The site on Cas6, a CRISPR-associated endoribonuclease from Laceyella, poses a mixed chemical problem. A binder has to satisfy the backbone hydrogen bonds of an exposed strand edge while fitting against neighbouring helices that carry both hydrophobic and charged side chains.

Target sequence: MYRLRIFLKPYGKKLDRGVLGRRLHGYILKAIQNTDPVLSQMIHDRKERQIFSAHLLIENDELHIQSPSKAFIQCMQQHFLVQEQIDLIDWKGVVQEVQLISYSDEEIMQRFATKFTLHFISPTTFYQSGNYYPLPDPTLLFLSALKITHTGNIDFPYSMIRTIKINYASFKTVVVDFEKFQAIGFLGKMTLNTNKLPLEDQKWLWKLAFYGSIMGFGYKTAWGMGQVKLIPHDKAILRTPNASEKSQGVVGNP

Starting minibinder, 94 residues: MSPEARRRLRDVIDAADDLLEAAVAAWGGRVVIILRLRPDEDGHEVLTPTVRDGNPDSNEVLTRANRRRLRRLLDALADATRAFARTVRRDARQ

Backbone model:
Amino acid sequence: MYRLRIFLKPYGKKLDRGVLGRRLHGYILKAIQNTDPVLSQMIHDRKERQIFSAHLLIENDELHIQSPSKAFIQCMQQHFLVQEQIDLIDWKGVVQEVQLISYSDEEIMQRFATKFTLHFISPTTFYQSGNYYPLPDPTLLFLSALKITHTGNIDFPYSMIRTIKINYASFKTVVVDFEKFQAIGFLGKMTLNTNKLPLEDQKWLWKLAFYGSIMGFGYKTAWGMGQVKLIPHDKAILRTPNASEKSQGVVGNP
Amino acid sequence: MSPEARRRLRDVIDAADDLLEAAVAAWGGRVVIILRLRPDEDGHEVLTPTVRDGNPDSNEVLTRANRRRLRRLLDALADATRAFARTVRRDARQ
């Protein structure tokens, strides 16, 4: 799993998050088309969850682009390493620095927690039968996260997900204006606890939550929706211990 | 962009990928590679590429072999970055 962080020196007017998200999405698709037309065609033909997500962190002057595809991230590196600025019409940013981040499953599992908060920092929604569903349903959240790495036939454990304890939830609905249409989503926080589930299910749900915290949850994550901070509340580390290293370094006096 | 500049940019991307793979193997965690190919607004600095362990909880100490390998790959990335920047400047004069 990869993140590209692009540091910007912005100028121009602040715009609605939805307007910026739509324009950013169009900008990225154009950059792909100009840089790697074969990849552009593959993205255009894709029928599953988009292979990337993207958002502007306006408060930090950062553009974030995420993908599980190395080829996609390298295409974006080629573009942004030579690009002088990003032009989103009324909002512009001079490219200052490009950072490449790689996330491993080892790190994800080092931070394993059974109680965690999802903080939805951009409007999040789902799309069901022609309608937006602007509520933080754990089933829809974890299904969307599973689709980051899985395509085709998905055997999703709906009954198990419904047993997850919700310790806290506070949300509001918000309208997102994309200029040509509107969506309804939610902002807020939800604290989940998986401690009563079997250990393998706890680990699996943690991994999905972590993937969603990188790629985003729900609908239109390539348009800046569904961005989440993952906040663990316990420090249950379930690494396989190296018994020889532990016995060498710890017992007795420092 | 000239064909030579495009080749040099590919060399930068490939060097960054080689460094990324080696750093992931050495730290096993989150890896951050920092690139900047342009001078700042003052025109004095080219940001030297850096690599770091991005895992806040890691206390892993690199082996001597891994430190040497990462240094070589970081130097190769720095060389590729400078070659690209020089080619871009040369092309701009024509």

All structures and binding effects here are computed, not measured.

At the start, the binder's first strand pairs with target Val98, Leu100 and Ser102, and its first helix lies along the target helix bearing Lys70 and Leu81. Each variant is made by changing the incumbent, the best binder so far.

A variant with Val31 to Leu and Ile33 to Asn is predicted to bind far less tightly than the incumbent. These first-strand positions originally pair with target Ser102 and Leu100, but the variant has no reliable bound structure. Disrupted pairing is plausible, though neither change can be singled out.

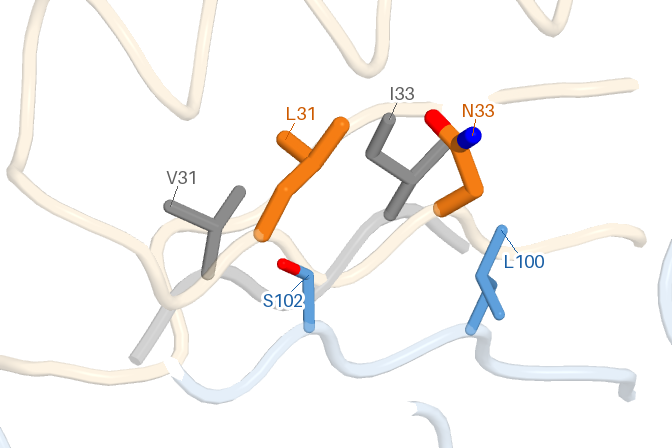
Val31 to Leu and Ile33 to Asn near target Leu100 and Ser102, with old side chains gray, new ones orange and target residues blue. Throughout, dashed lines are the polar contacts of just the one model drawn; the discussion ignores those that don't recur across predictions.

After Val31 to Asn and Ile33 to Val, predicted affinity is greatly reduced. Val33 keeps the backbone bond to target Leu100, whereas Asn31 loses the one to Ser102 and only grazes the strand. Binder Gly28 also loses its bond to target Ser104, suggesting that this end of the pairing loosens.

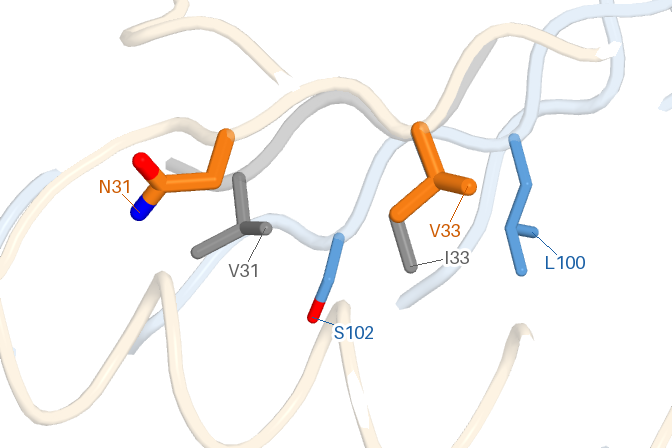
Val31 to Asn and Ile33 to Val beside target Leu100 and Ser102.

Once Leu20 to Phe is introduced, modelled binding becomes weaker. This first-helix leucine rests against target Tyr2 and Ser102; the ring instead meets Leu100, Ile101 and Ser102. Binder Asp17 stops packing against target Lys70, so the extra bulk may nudge the helix.

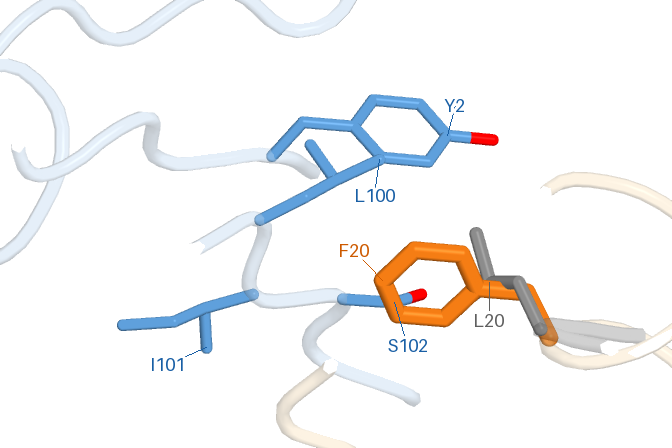
Leu20 to Phe among target Tyr2, Leu100, Ile101 and Ser102.

Versus the incumbent, Glu21 to Gln with Ile34 to Asp is predicted to bind far better. In the first helix, Gln21 gives up a salt bridge to target Lys70. On the strand, Asp34 lies against target Glu97 and Gln99 as isoleucine did, now bringing like charges together. These contacts do not explain the gain, and neither change is tested alone. Both carry forward in the new incumbent.

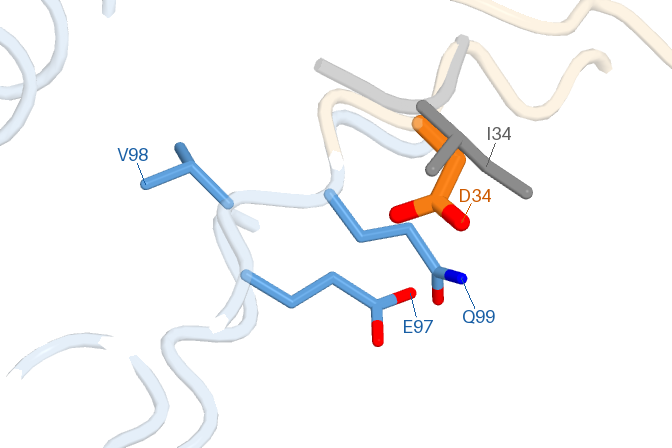
Ile34 to Asp opposite target Glu97, Val98 and Gln99.

Leu20 to Gln appears detrimental to computed binding. Glutamine retains contact with target Ser102 and adds a hydrogen bond to Glu107, but the binder shifts. Its Leu9, Ile13 and Asp17 lose packing against target Leu81, Gln78 and Lys70, respectively, and the new contacts along the helix apparently do not compensate.

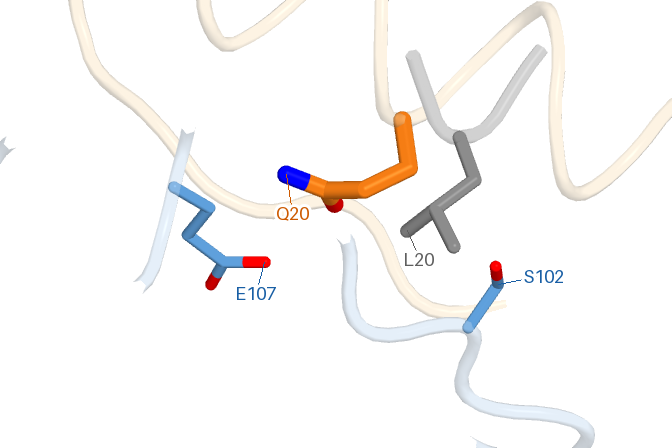
Leu20 to Gln near target Ser102 and Glu107, with the old binder overlaid on the new pose.

Taken together, Ile33 to Tyr and Leu35 to Tyr are expected to bind far less tightly than the incumbent. The original residues pair with target Leu100 and Val98, and Leu35 also touches target Leu81. No dependable placement emerges with the tyrosines, perhaps because two large rings crowd the space between strand and helix.

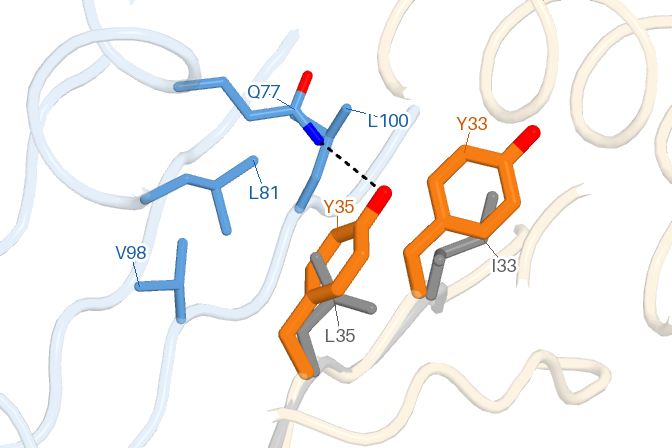
Ile33 to Tyr and Leu35 to Tyr with target Gln77, Leu81, Val98 and Leu100.

After Val31 to Ser and Asn55 to Gln, computed affinity falls sharply. In the incumbent, Val31 pairs with target Ser102, and the loop residue Asn55 hydrogen-bonds to target Gln110. The variant's complex is too uncertain to show which interaction suffers.

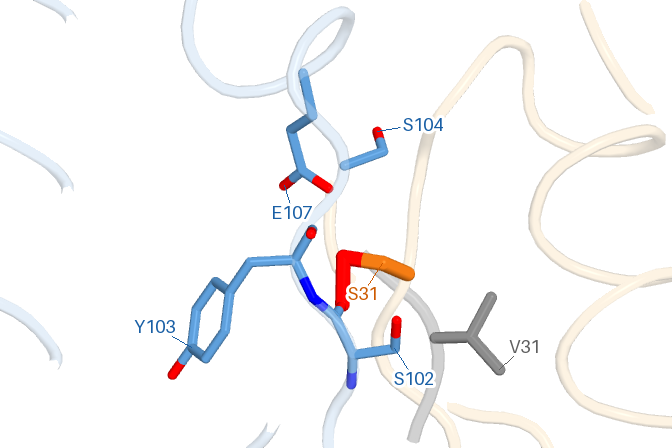
Val31 to Ser near target Ser102, Tyr103, Ser104 and Glu107.

With Asp34 to Glu, the design becomes a much weaker binder in the prediction. Glutamate hydrogen-bonds to target Gln99 but stops packing against Glu97 while staying near its charge. Since both side chains are acidic, the extra length is the likely problem.

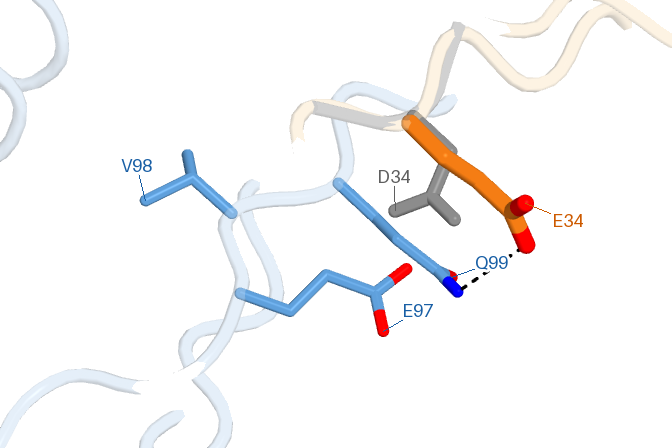
Asp34 to Glu opposite target Glu97, Val98 and Gln99.

Against the incumbent, Arg30 to Tyr is modelled to bind worse. This loop arginine lies on target Ile101 and Tyr103 and forms a salt bridge with Glu107. Tyrosine keeps the packing and removes a like-charge approach to target Arg111, and new hydrogen bonds form nearby. Losing the salt bridge seems to outweigh all of this.

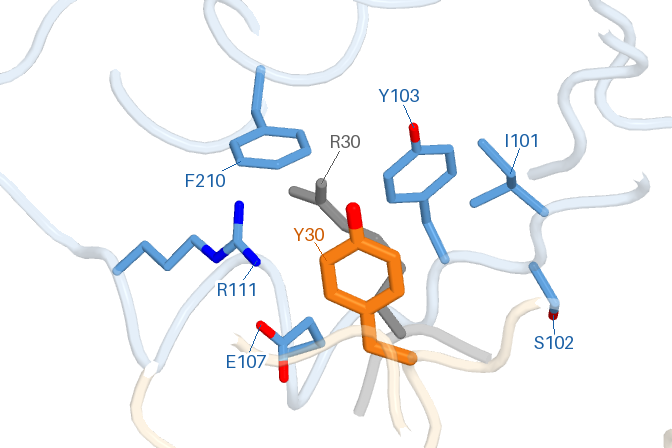
Arg30 to Tyr among target Ile101, Tyr103, Glu107 and Arg111.

Leu37 to Pro with Arg52 to Leu appears harmful to predicted binding. Leu37 makes a backbone bond to target Gln96, which is lost with proline, a residue that lacks an amide hydrogen and suits strands poorly. Position 52, on the second strand, only brushes target Gln99 either way. Proline is thus the likelier cause, though it is not isolated.

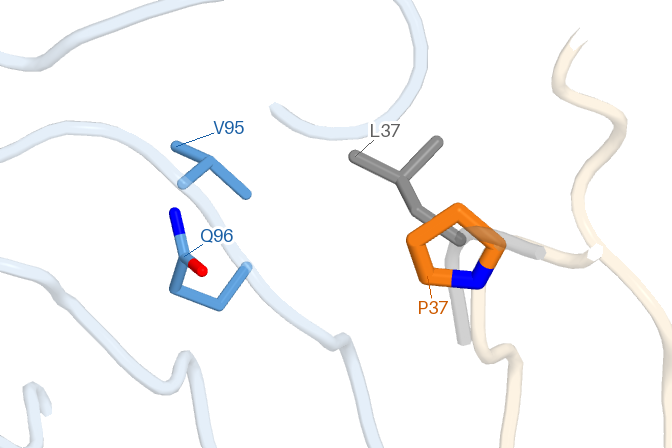
Leu37 to Pro beside target Val95 and Gln96.

A variant combining Val31 to Gly and Asp34 to Thr may well bind about as tightly as the incumbent, by prediction. Gly31 preserves the backbone bond to target Ser102, so that bond does not require valine. Thr34 touches target Glu97 without charge repulsion and hydrogen-bonds to Gln99. Neither change is kept.

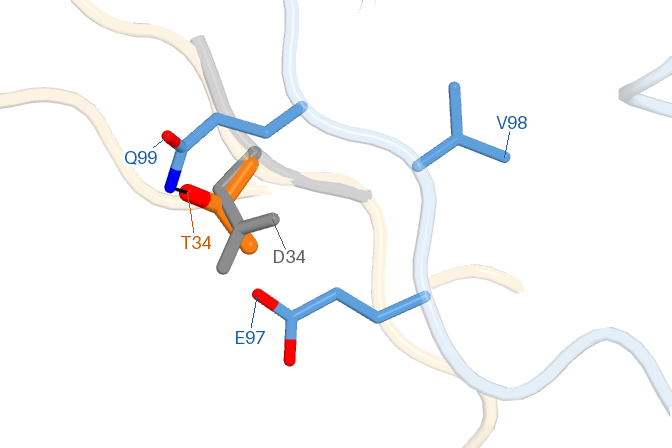
Asp34 to Thr opposite target Glu97, Val98 and Gln99.

Following Ile33 to Trp, expected affinity drops steeply. Isoleucine pairs with target Leu100, while the tryptophan variant cannot be placed with confidence. This single change suggests that a bulky ring does not fit in the middle of the paired strand, consistent with the tyrosine pair.

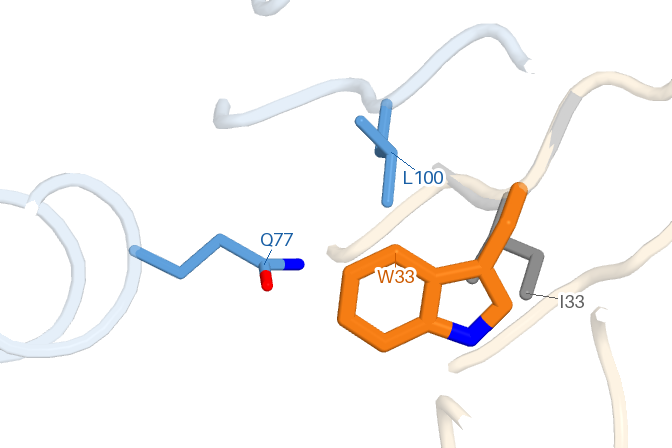
Ile33 to Trp near target Gln77 and Leu100.

Once Asp34 to Thr and Ala65 to Asp are introduced, modelled binding is neither appreciably tighter nor weaker. Thr34 again touches target Glu97 and bonds to Gln99, while position 65 in the second helix has no persistent target contact before or after. Removing the charge at 34 brings no evident benefit, and the incumbent stays.

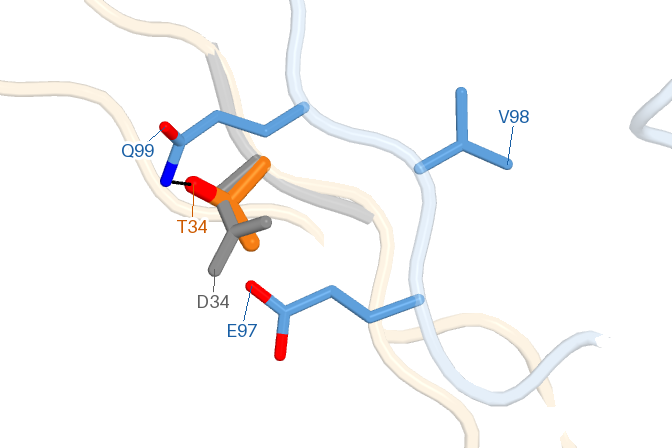
Asp34 to Thr alongside target Glu97, Val98 and Gln99.

Versus the incumbent, Leu47 to Trp is predicted to bind better. From the second strand, leucine scarcely reaches target Leu81. The indole packs against Leu81, Gln96, Glu97 and Val98 and donates a hydrogen bond to the Leu81 backbone, probably helping by bridging the target's helix and strand. Binder Phe84 also regains contact with target Val82. This variant becomes the incumbent.

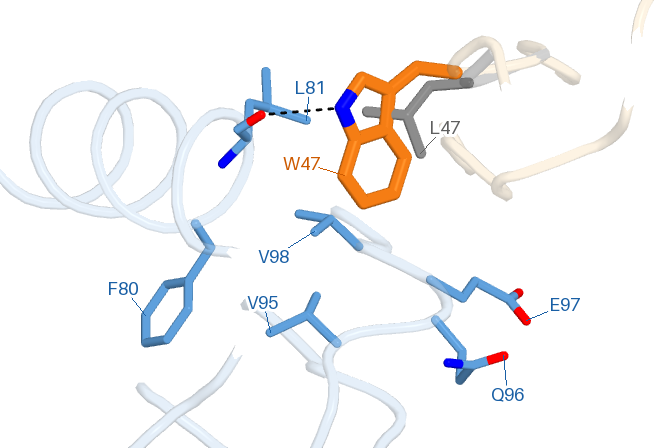
Leu47 to Trp among target Leu81, Gln96, Glu97 and Val98.

Val32 to Ile appears largely inconsequential for computed binding. Both branched side chains sit on the first strand against target Gln99 and Ile101. The added carbon finds no new partner, and binder Asp34 loses a hydrogen bond it makes to target Gln99 in the incumbent. Valine stays.

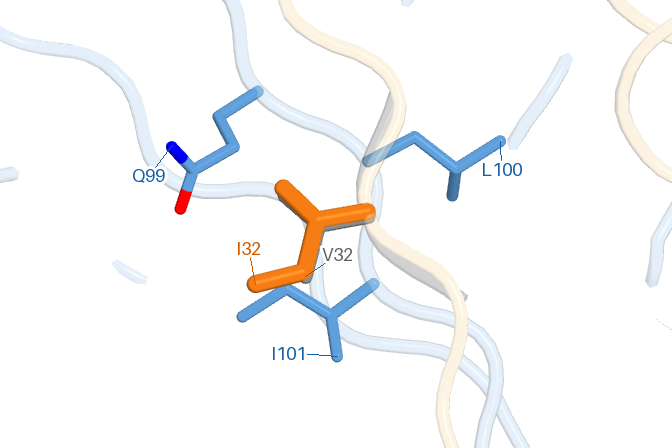
Val32 to Ile beside target Gln99, Leu100 and Ile101.

Taken together, Gly28 to His and Trp47 to Gln are expected to bind far less tightly than the incumbent. In the loop, His28 keeps the backbone bond to target Ser104 and adds contact with Glu106. Gln47 holds none of the indole's contacts, and binder Leu37 loses its pairing with target Gln96. Removing tryptophan probably contributes, although histidine may too.

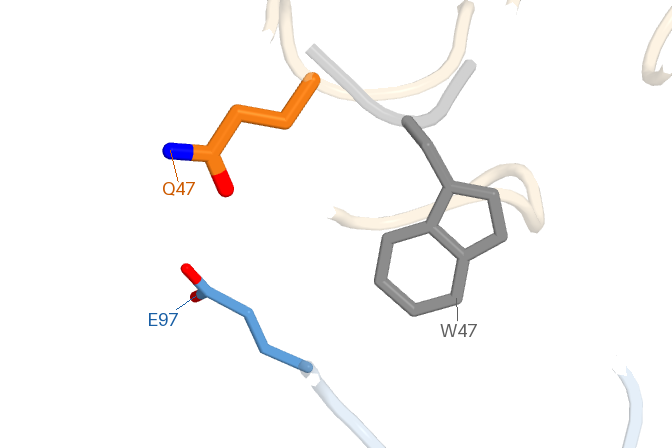
Trp47 to Gln near target Glu97, with the old binder overlaid on the new pose.

After Asn55 to Asp, predicted affinity is essentially unchanged. This loop position trades packing against target Glu107 and a hydrogen bond to Gln110 for a salt bridge with Arg111. The exchange seems roughly even, and it is not kept.

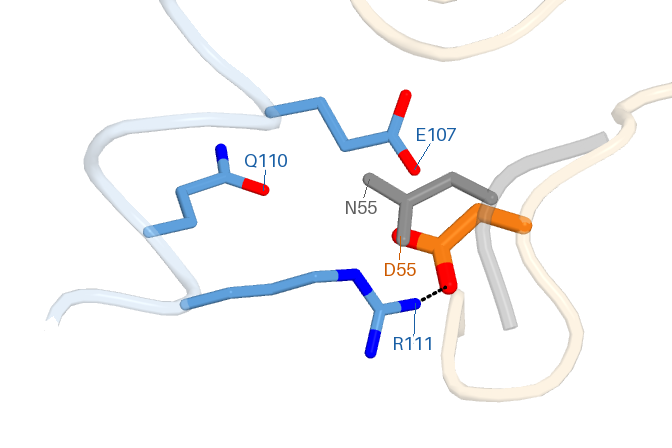
Asn55 to Asp near target Glu107, Gln110 and Arg111.

The best design overall carries Glu21 to Gln, Ile34 to Asp and Leu47 to Trp. It has a confidently modelled interface and is predicted to bind far better than the start.

Final sequence: MSPEARRRLRDVIDAADDLLQAAVAAWGGRVVIDLRLRPDEDGHEVWTPTVRDGNPDSNEVLTRANRRRLRRLLDALADATRAFARTVRRDARQ

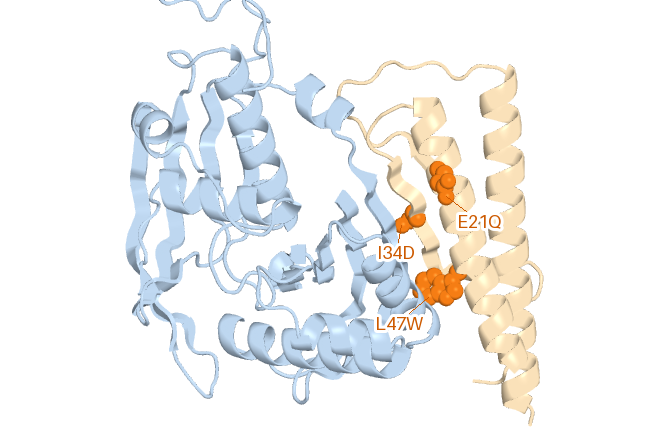
The final complex, with the target pale blue, the binder pale orange and side chains that differ from the start as orange spheres.

The predictions favor a binder whose residues 31, 33, 35 and 37 pair by backbone with target Ser102, Leu100, Val98 and Gln96. Aliphatic side chains suit this strand, although glycine at 31 is tolerated alongside Thr34. Position 34 does best with a short polar residue, Asp or Thr, as seen with Gln21 present. Around the strand, the favored binder has Trp47 spanning target Leu81 and the strand edge, Arg30 pairing with target Glu107, and Leu20 against target Ser102, with either Asn or Asp at 55. Binder Leu9, Ile13 and Asp17 hold the target helix, though they are never varied.

The predictions disfavor tryptophan at 33, glutamate at 34, Phe or Gln at 20, and tyrosine at 30. Paired changes also warn against tyrosines at 33 and 35, asparagine at 33, proline at 37, glutamine at 47, and Leu, Asn or Ser at 31, without isolating their effects. An added side-chain hydrogen bond is a poor guide by itself when existing packing or strand pairing is lost.